Interviewer: The starting design is a 64-residue minibinder against a phosphotyrosine protein phosphatase I domain-containing protein from Actinomycetes.

Target: MTDQIPNARPTILVACRKNAGRSQAAASIMRHLAGDKVLVLSGGSEPAGKVHEEVRQVLAERGLGVEEVPKAFDEAMVKSADVVVTMGCGEECPYFPGKRYLDWEVEDPHNQSVEKVRAIVDDIEQRVRSLLSELGIS

Starting design: QSEDEVESYVYKKTSKEAWKEIRRYKAQGMSDNEIDDKLAPIHKERYERELERELKKYYKRLSQ

How does it sit?

Designer: Two binder helices lie across the target loop from Gly90 to Lys99. The first touches Glu75, Glu91 and Tyr95, while the second covers Pro97 and reaches the strand from Arg100 to Asp103. Here, residues numbered above 64 are the target's, and the rest are the binder's. All the structures and binding effects we discuss are computed predictions, not measurements.

Interviewer: Binder Ile22 rests against target Tyr95, and Asp32 against Leu102 and Asp103. What's the likely effect of p.Ile22Thr with p.Asp32Leu?

Designer: A predicted loss in binding, with no reliable pose. Threonine may cover the tyrosine ring less well, but either mutation could be responsible.

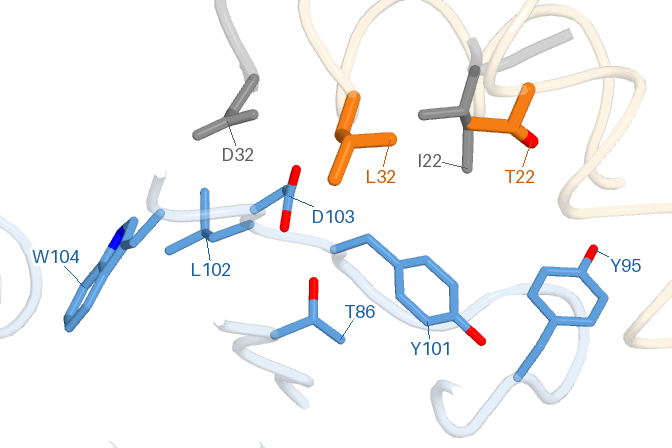
Mutations p.Asp32Leu and p.Ile22Thr near Tyr95, Leu102 and Asp103, with old side chains gray, new ones orange and target residues blue. Only one of the repeated predictions is pictured each time, with dashes for its possible hydrogen bonds; only those that persist from model to model count as bonds in the text.

Interviewer: Glu7 pairs with target Lys79, Lys12 grazes Glu75, and His43 touches Tyr95 and Pro97, hydrogen-bonding to the former's backbone. Would you expect p.Glu7Gln, p.Lys12Leu and p.His43Phe to help engagement?

Designer: No, they should hinder it. The binder's placement becomes uncertain. Giving up the salt bridge to Lys79 may contribute.

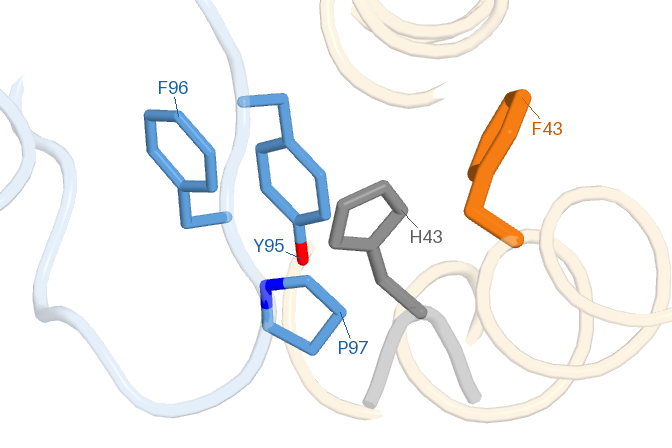
Mutation p.His43Phe beside target Tyr95, Phe96 and Pro97.

Interviewer: In the second helix, Asp36 touches target Arg100 and bonds to the Tyr101 backbone, while Leu39 skims Tyr95. Is p.Asp36Ala with p.Leu39Tyr worth pursuing?

Designer: No, it's predicted to bind worse, without a convincing pose. Alanine cannot make that hydrogen bond, and the added tyrosine might crowd the loop.

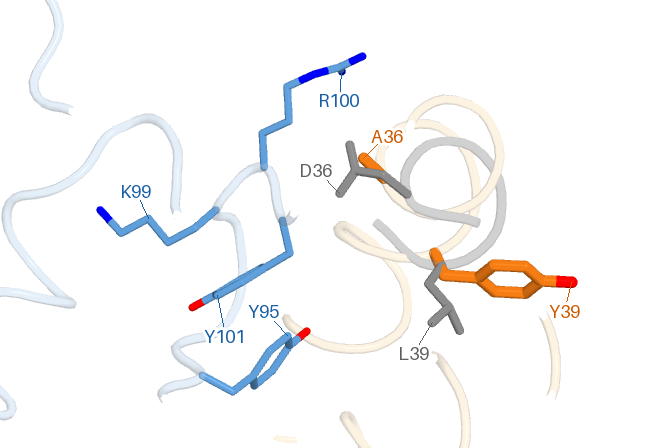
Mutations p.Asp36Ala and p.Leu39Tyr near target Tyr95, Arg100 and Tyr101.

Interviewer: Back to Ile22 and Leu39 by target Tyr95, and Asp32 on the strand. Would p.Ile22Tyr, p.Asp32Lys and p.Leu39Met make the binder better?

Designer: Probably not; it looks worse. Lysine might seem suited to the acidic Asp103, but there's no dependable pose to explain the result.

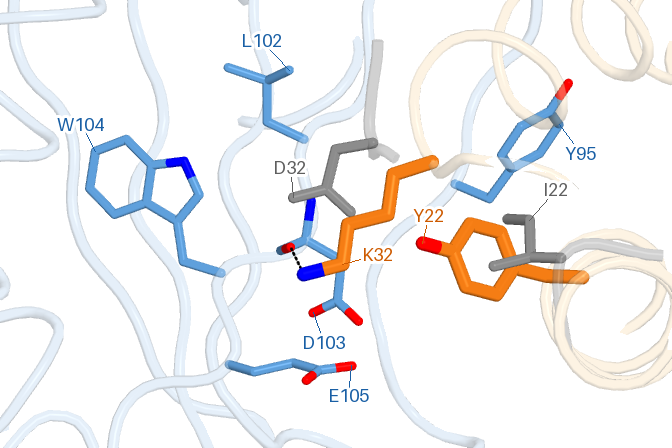
Mutations p.Asp32Lys and p.Ile22Tyr near target Tyr95, Asp103 and Glu105.

Interviewer: Ser15 nestles against target Pro94 and Tyr95, bonding to the latter's backbone. Ile22 and His43 also meet Tyr95. What's the likely effect of p.Ser15Tyr, p.Ile22Phe and p.His43Leu?

Designer: Binding is predicted to weaken, and the mutant finds no clear seat. Two new rings may be too much bulk around Tyr95.

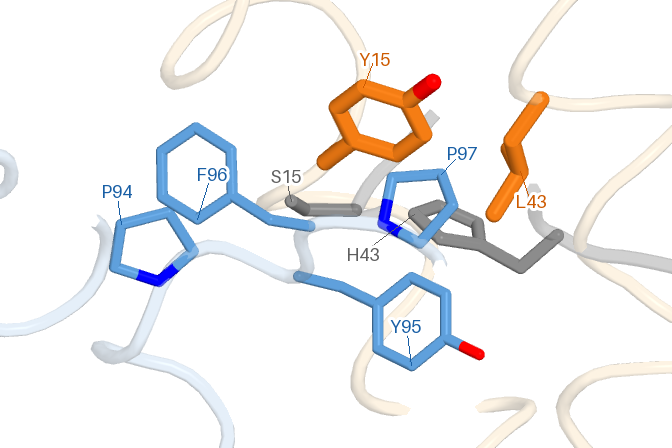
Mutations p.Ser15Tyr and p.His43Leu along target Pro94 to Pro97.

Interviewer: Ser15 holds that backbone, and Tyr47 leans on target Pro97. Should p.Ser15Ile with p.Tyr47Val help the binder engage?

Designer: No, they should hinder it, leaving the pose unresolved. Isoleucine lacks serine's hydroxyl and valine lacks tyrosine's reach, so both helices may lose their purchase.

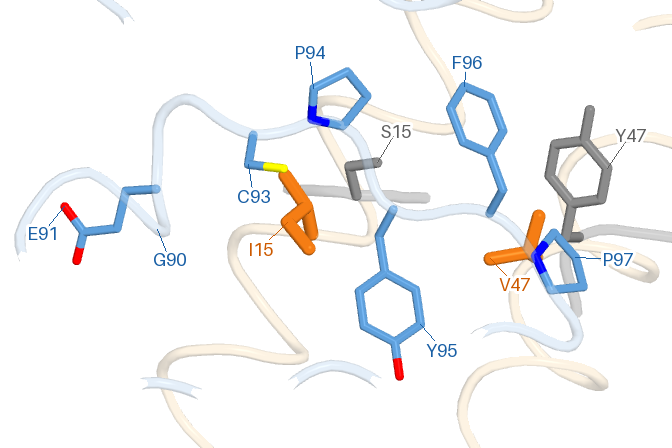
Mutations p.Ser15Ile and p.Tyr47Val near target Pro94, Tyr95 and Pro97.

Interviewer: Ser15 and Asp36 bond to the target backbone at Tyr95 and Tyr101, respectively. Is p.Ser15Trp with p.Asp36Met worth pursuing?

Designer: No, predicted binding is worse, and no trustworthy complex emerges. Larger hydrophobic groups seem poor substitutes for these short polar side chains. The starting sequence remains the working design.

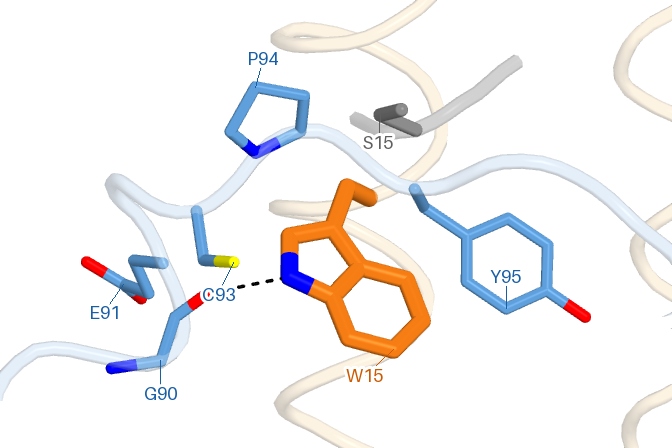
Mutation p.Ser15Trp beside target Cys93, Pro94 and Tyr95.

Interviewer: Trp19 covers target Gly90, Glu91 and Tyr95 and bonds to the Gly90 and Cys93 backbone. His43 meets Tyr95 and Pro97. Would p.Trp19Gln with p.His43Met make the binder better?

Designer: Probably, yes, by a large margin, and this becomes the working design. Gln19 touches Glu91 and bonds to the backbone of Cys93 and Pro94, while Met43 lies against Tyr95. Lys16 gains a salt bridge to Glu92, though Lys26 loses its backbone bond to Asp103. A slim amide may fit the loop better than an indole, and flexible methionine may mold to the tyrosine, but I can't divide the credit.

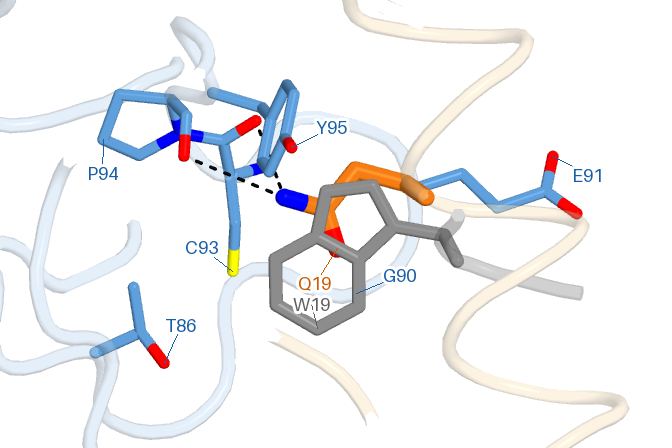
Mutation p.Trp19Gln near target Glu91, Cys93 and Pro94.

Interviewer: Now Lys20 touches target Glu91, and Asn33 hydrogen-bonds to Arg100. What's the likely effect of p.Lys20Arg with p.Asn33Asp?

Designer: Likely no real change, so neither is kept. Arg20 adds a salt bridge to Glu91, while Asp33 hardly reaches Arg100. The effects may cancel, or both may be small.

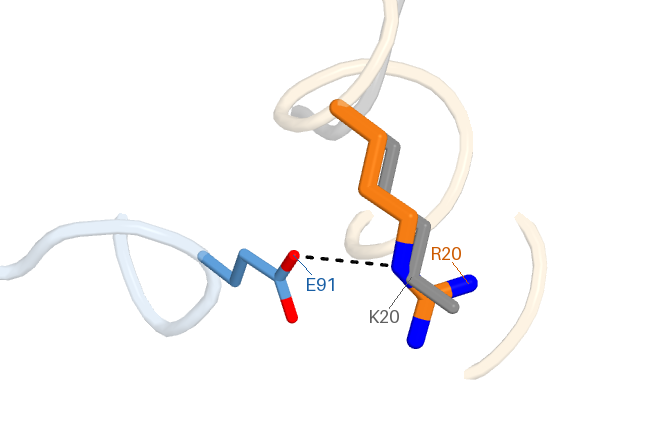
Mutation p.Lys20Arg beside target Glu91.

Interviewer: Asp32 now only brushes the target strand, Asn33 bonds to Arg100, and Tyr47 touches Phe96 and bonds to Glu75. Would you expect p.Asp32Ser, p.Asn33Glu and p.Tyr47Phe to help engagement?

Designer: No, they should hinder it severely. Ser32 bonds to the Asp103 backbone, Glu33 meets Leu102, and Phe47 sits on Pro97. Both Tyr11 and position 47 lose Glu75, so removing the hydroxyl may loosen that end of the interface, although the mutations by the strand could matter too.

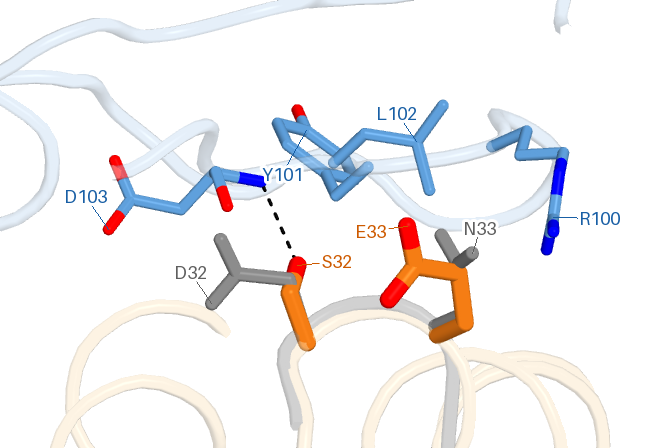
Mutations p.Asp32Ser and p.Asn33Glu along target Arg100 to Asp103, with the old binder laid onto the new pose.

Interviewer: Tyr11 contacts target Glu75 and Phe96, Lys16 pairs with Glu92, and Ala40 scarcely reaches Tyr95, Pro97 and Gly98. Is the mutant with p.Tyr11Phe, p.Lys16Arg and p.Ala40Glu worth pursuing?

Designer: Yes, it's predicted to bind better, and it becomes the working design. Phe11 settles among Asp74, Glu75, Val78 and Pro94, Arg16 keeps the salt bridge, and Glu40 reaches Gly98. Ser15 gains packing against Pro94 and Tyr95 but loses a bond to Cys93, and Asn33 loses its bond to Arg100. A ring without a hydroxyl may suit nonpolar Val78 and Pro94, though that mutation isn't isolated.

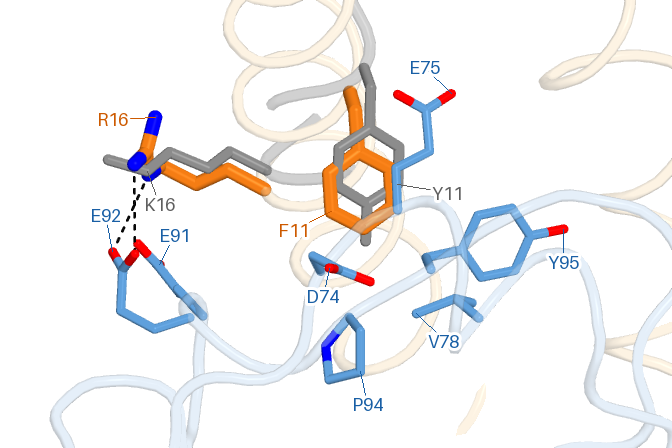
Mutations p.Tyr11Phe and p.Lys16Arg near target Glu75, Val78, Glu92 and Pro94.

Interviewer: Phe11 occupies that patch, while Ser15 and Gln19 bond to the target backbone at Tyr95 and Pro94. Would p.Phe11Tyr, p.Ser15Ala and p.Gln19Arg improve the binder?

Designer: Probably not; it looks far worse, with no credible placement. Alanine cannot keep serine's bond, and arginine may be too long to replace glutamine. Being small may not be enough at position 15.

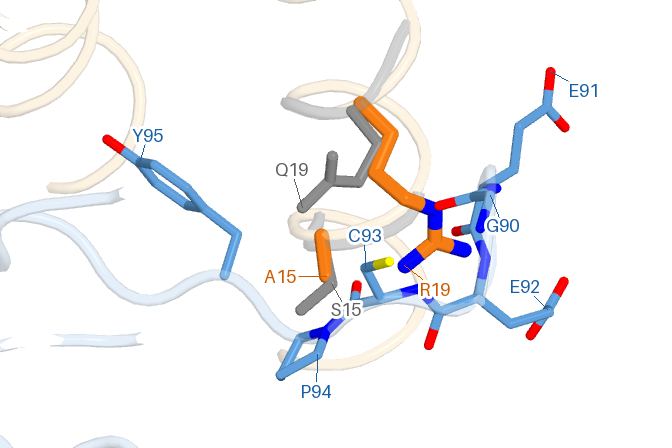
Mutations p.Gln19Arg and p.Ser15Ala along target Gly90 to Tyr95, laid onto the earlier design's pose.

Interviewer: Arg16 pairs with target Glu92, and Asp36 touches Tyr101 and bonds to its backbone. What's the likely effect of p.Arg16Lys with p.Asp36His?

Designer: A large loss in binding is expected. Lys16 keeps the salt bridge, but His36 leaves Tyr101 and only grazes Lys99. Since lysine serves at position 16 in an earlier working design, I suspect the lost hold on the strand.

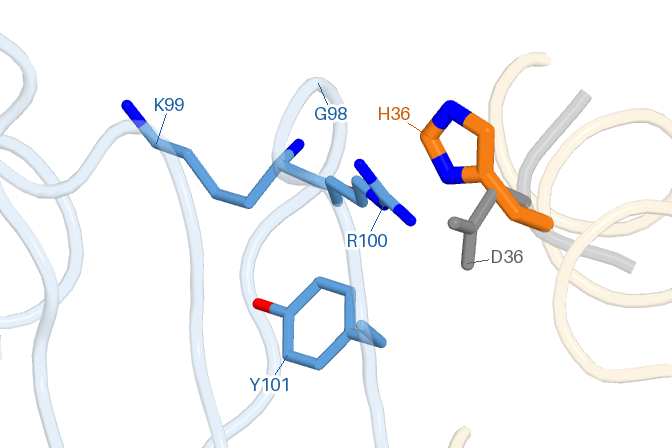
Mutation p.Asp36His beside target Lys99, Arg100 and Tyr101.

Interviewer: Asn33 now just skims target Arg100, and Glu45 has no lasting target contact. Should p.Asn33Asp with p.Glu45Lys help engagement?

Designer: No, predicted engagement seems unaffected, and the working design stays. Asp33 remains marginal, Lys45 finds no partner, and Glu40 slips off Gly98. Charge changes probably count for little without close contact.

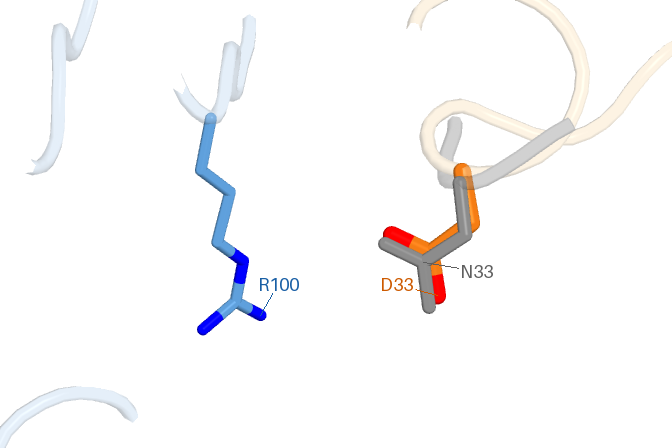
Mutation p.Asn33Asp beside target Arg100.

Interviewer: Asp37 has no consistent partner, and Lys44 rests on target Pro97. Is p.Asp37Glu with p.Lys44Arg worth pursuing?

Designer: Not for binding; the prediction is about the same, so neither carries forward. Arg44 adds a bond to the Pro97 backbone, Glu37 stays unengaged, and Ser15 loses contact with Pro94. An extra hydrogen bond need not bring a net gain.

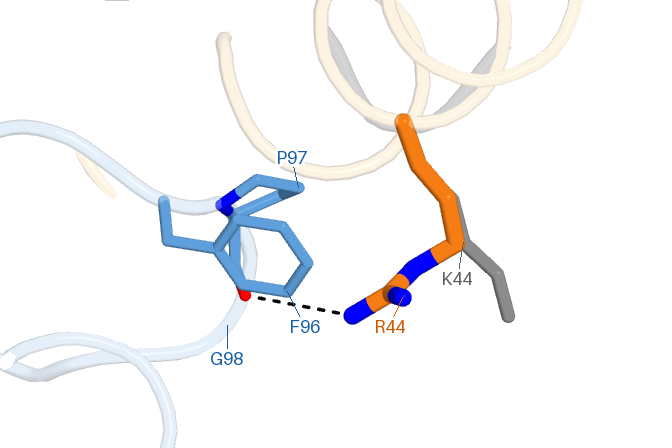
Mutation p.Lys44Arg near target Phe96, Pro97 and Gly98.

Interviewer: Asp37 sits within the second helix, clear of the target, while Tyr47 holds Glu75 and Phe96. Would p.Asp37Pro with p.Tyr47Val make the binder better?

Designer: Probably not; it looks much worse, and its position is uncertain. Proline may distort the helix right beside Asp36, and valine offers neither tyrosine's ring nor its hydroxyl.

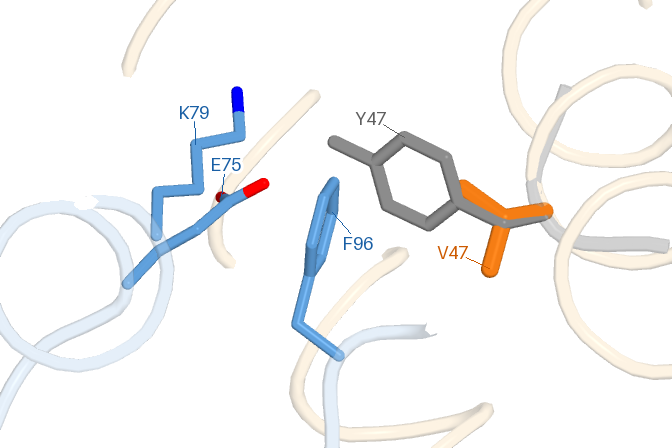
Mutation p.Tyr47Val near target Glu75, Lys79 and Phe96, laid onto the earlier design's pose.

Interviewer: Glu7 pairs with target Lys79 but lies against the like-charged Glu75. Gln19 touches Glu91 and Cys93 and bonds to Pro94, and Lys44 meets Pro97. What's the likely effect of p.Glu7Asp, p.Gln19Thr and p.Lys44Ile?

Designer: A steep drop in predicted binding. Asp7 keeps both charged neighbors, and Ile44 still meets Pro97. Thr19 bonds to the backbone of Cys93 instead of Pro94, while Ser15 and Lys20 lose packing against the loop. Shorter threonine may shift how the loop sits, and new backbone bonds from Arg23 and Asp32 apparently don't compensate.

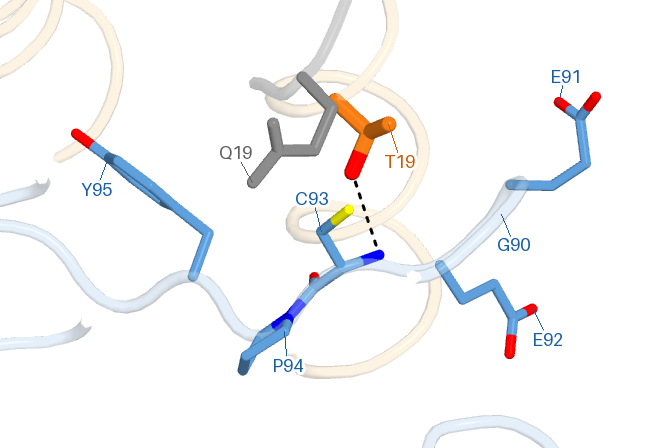
Mutation p.Gln19Thr beside target Glu91, Cys93 and Pro94.

Interviewer: Asp36 holds target Tyr101, Met43 covers Tyr95, and Tyr47 links Glu75 and Phe96. Would you expect p.Asp36Trp, p.Met43Ile and p.Tyr47Arg to help engagement?

Designer: No, they should hinder it greatly, and no well-defined pose remains. The second helix plausibly loses its fit at several points, so no single mutation takes the blame.

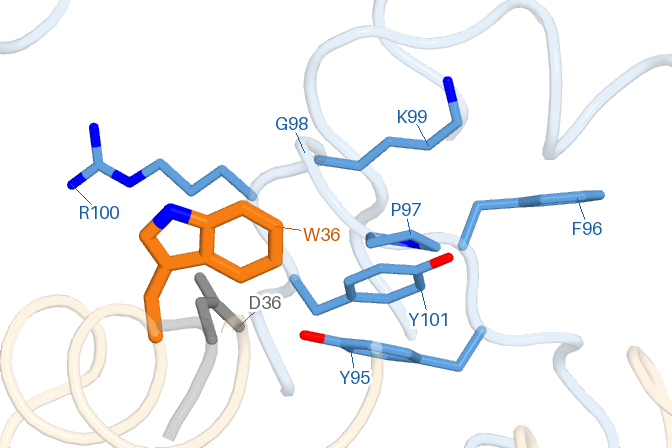
Mutation p.Asp36Trp near target Tyr95 to Tyr101.

Interviewer: Which design comes out best overall?

Designer: The one carrying p.Tyr11Phe, p.Lys16Arg, p.Trp19Gln, p.Ala40Glu and p.His43Met. It's predicted to bind far better than the start, with a confidently modelled interface.

Final design: QSEDEVESYVFKKTSREAQKEIRRYKAQGMSDNEIDDKLEPIMKERYERELERELKKYYKRLSQ

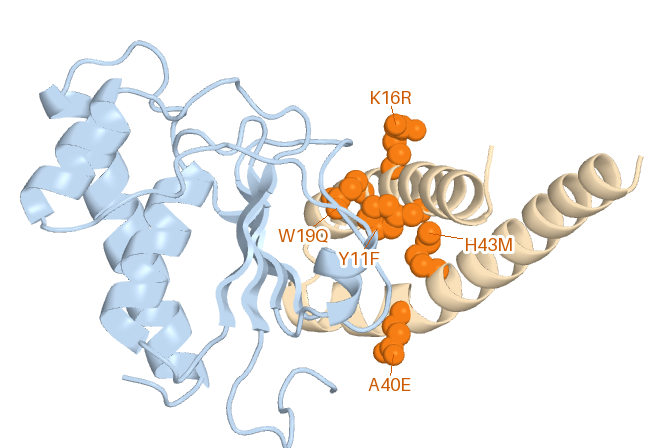
The final complex, with the target pale blue, the binder pale orange and side chains that differ from the start as orange spheres.

Interviewer: So what does this target want from a binder?

Designer: The predictions favor compact polar side chains that reach the target backbone: Ser15 to Tyr95, Gln19 to Pro94 and Asp36 to Tyr101. Around them, they favor nonpolar cover for Tyr95 from Ala18, Ile22, Leu39 and Met43, with Phe11 against Val78 and Pro94. Tyr47 offers a ring to Phe96 and a hydroxyl to Glu75. Positive side chains at 16, 23 and 26 meet Glu92, Glu91 and Asp103, and Glu7 meets Lys79.

Because the mutations come in groups, these preferences are inferences. Swapping lysine for arginine at 20 or 44 seems to add little. The predictions argue against aromatic bulk at 15, 22 or 39, proline within the second helix, and replacing Ser15, Gln19, Asp36 or Tyr47 with anything that gives up their hydrogen bonds.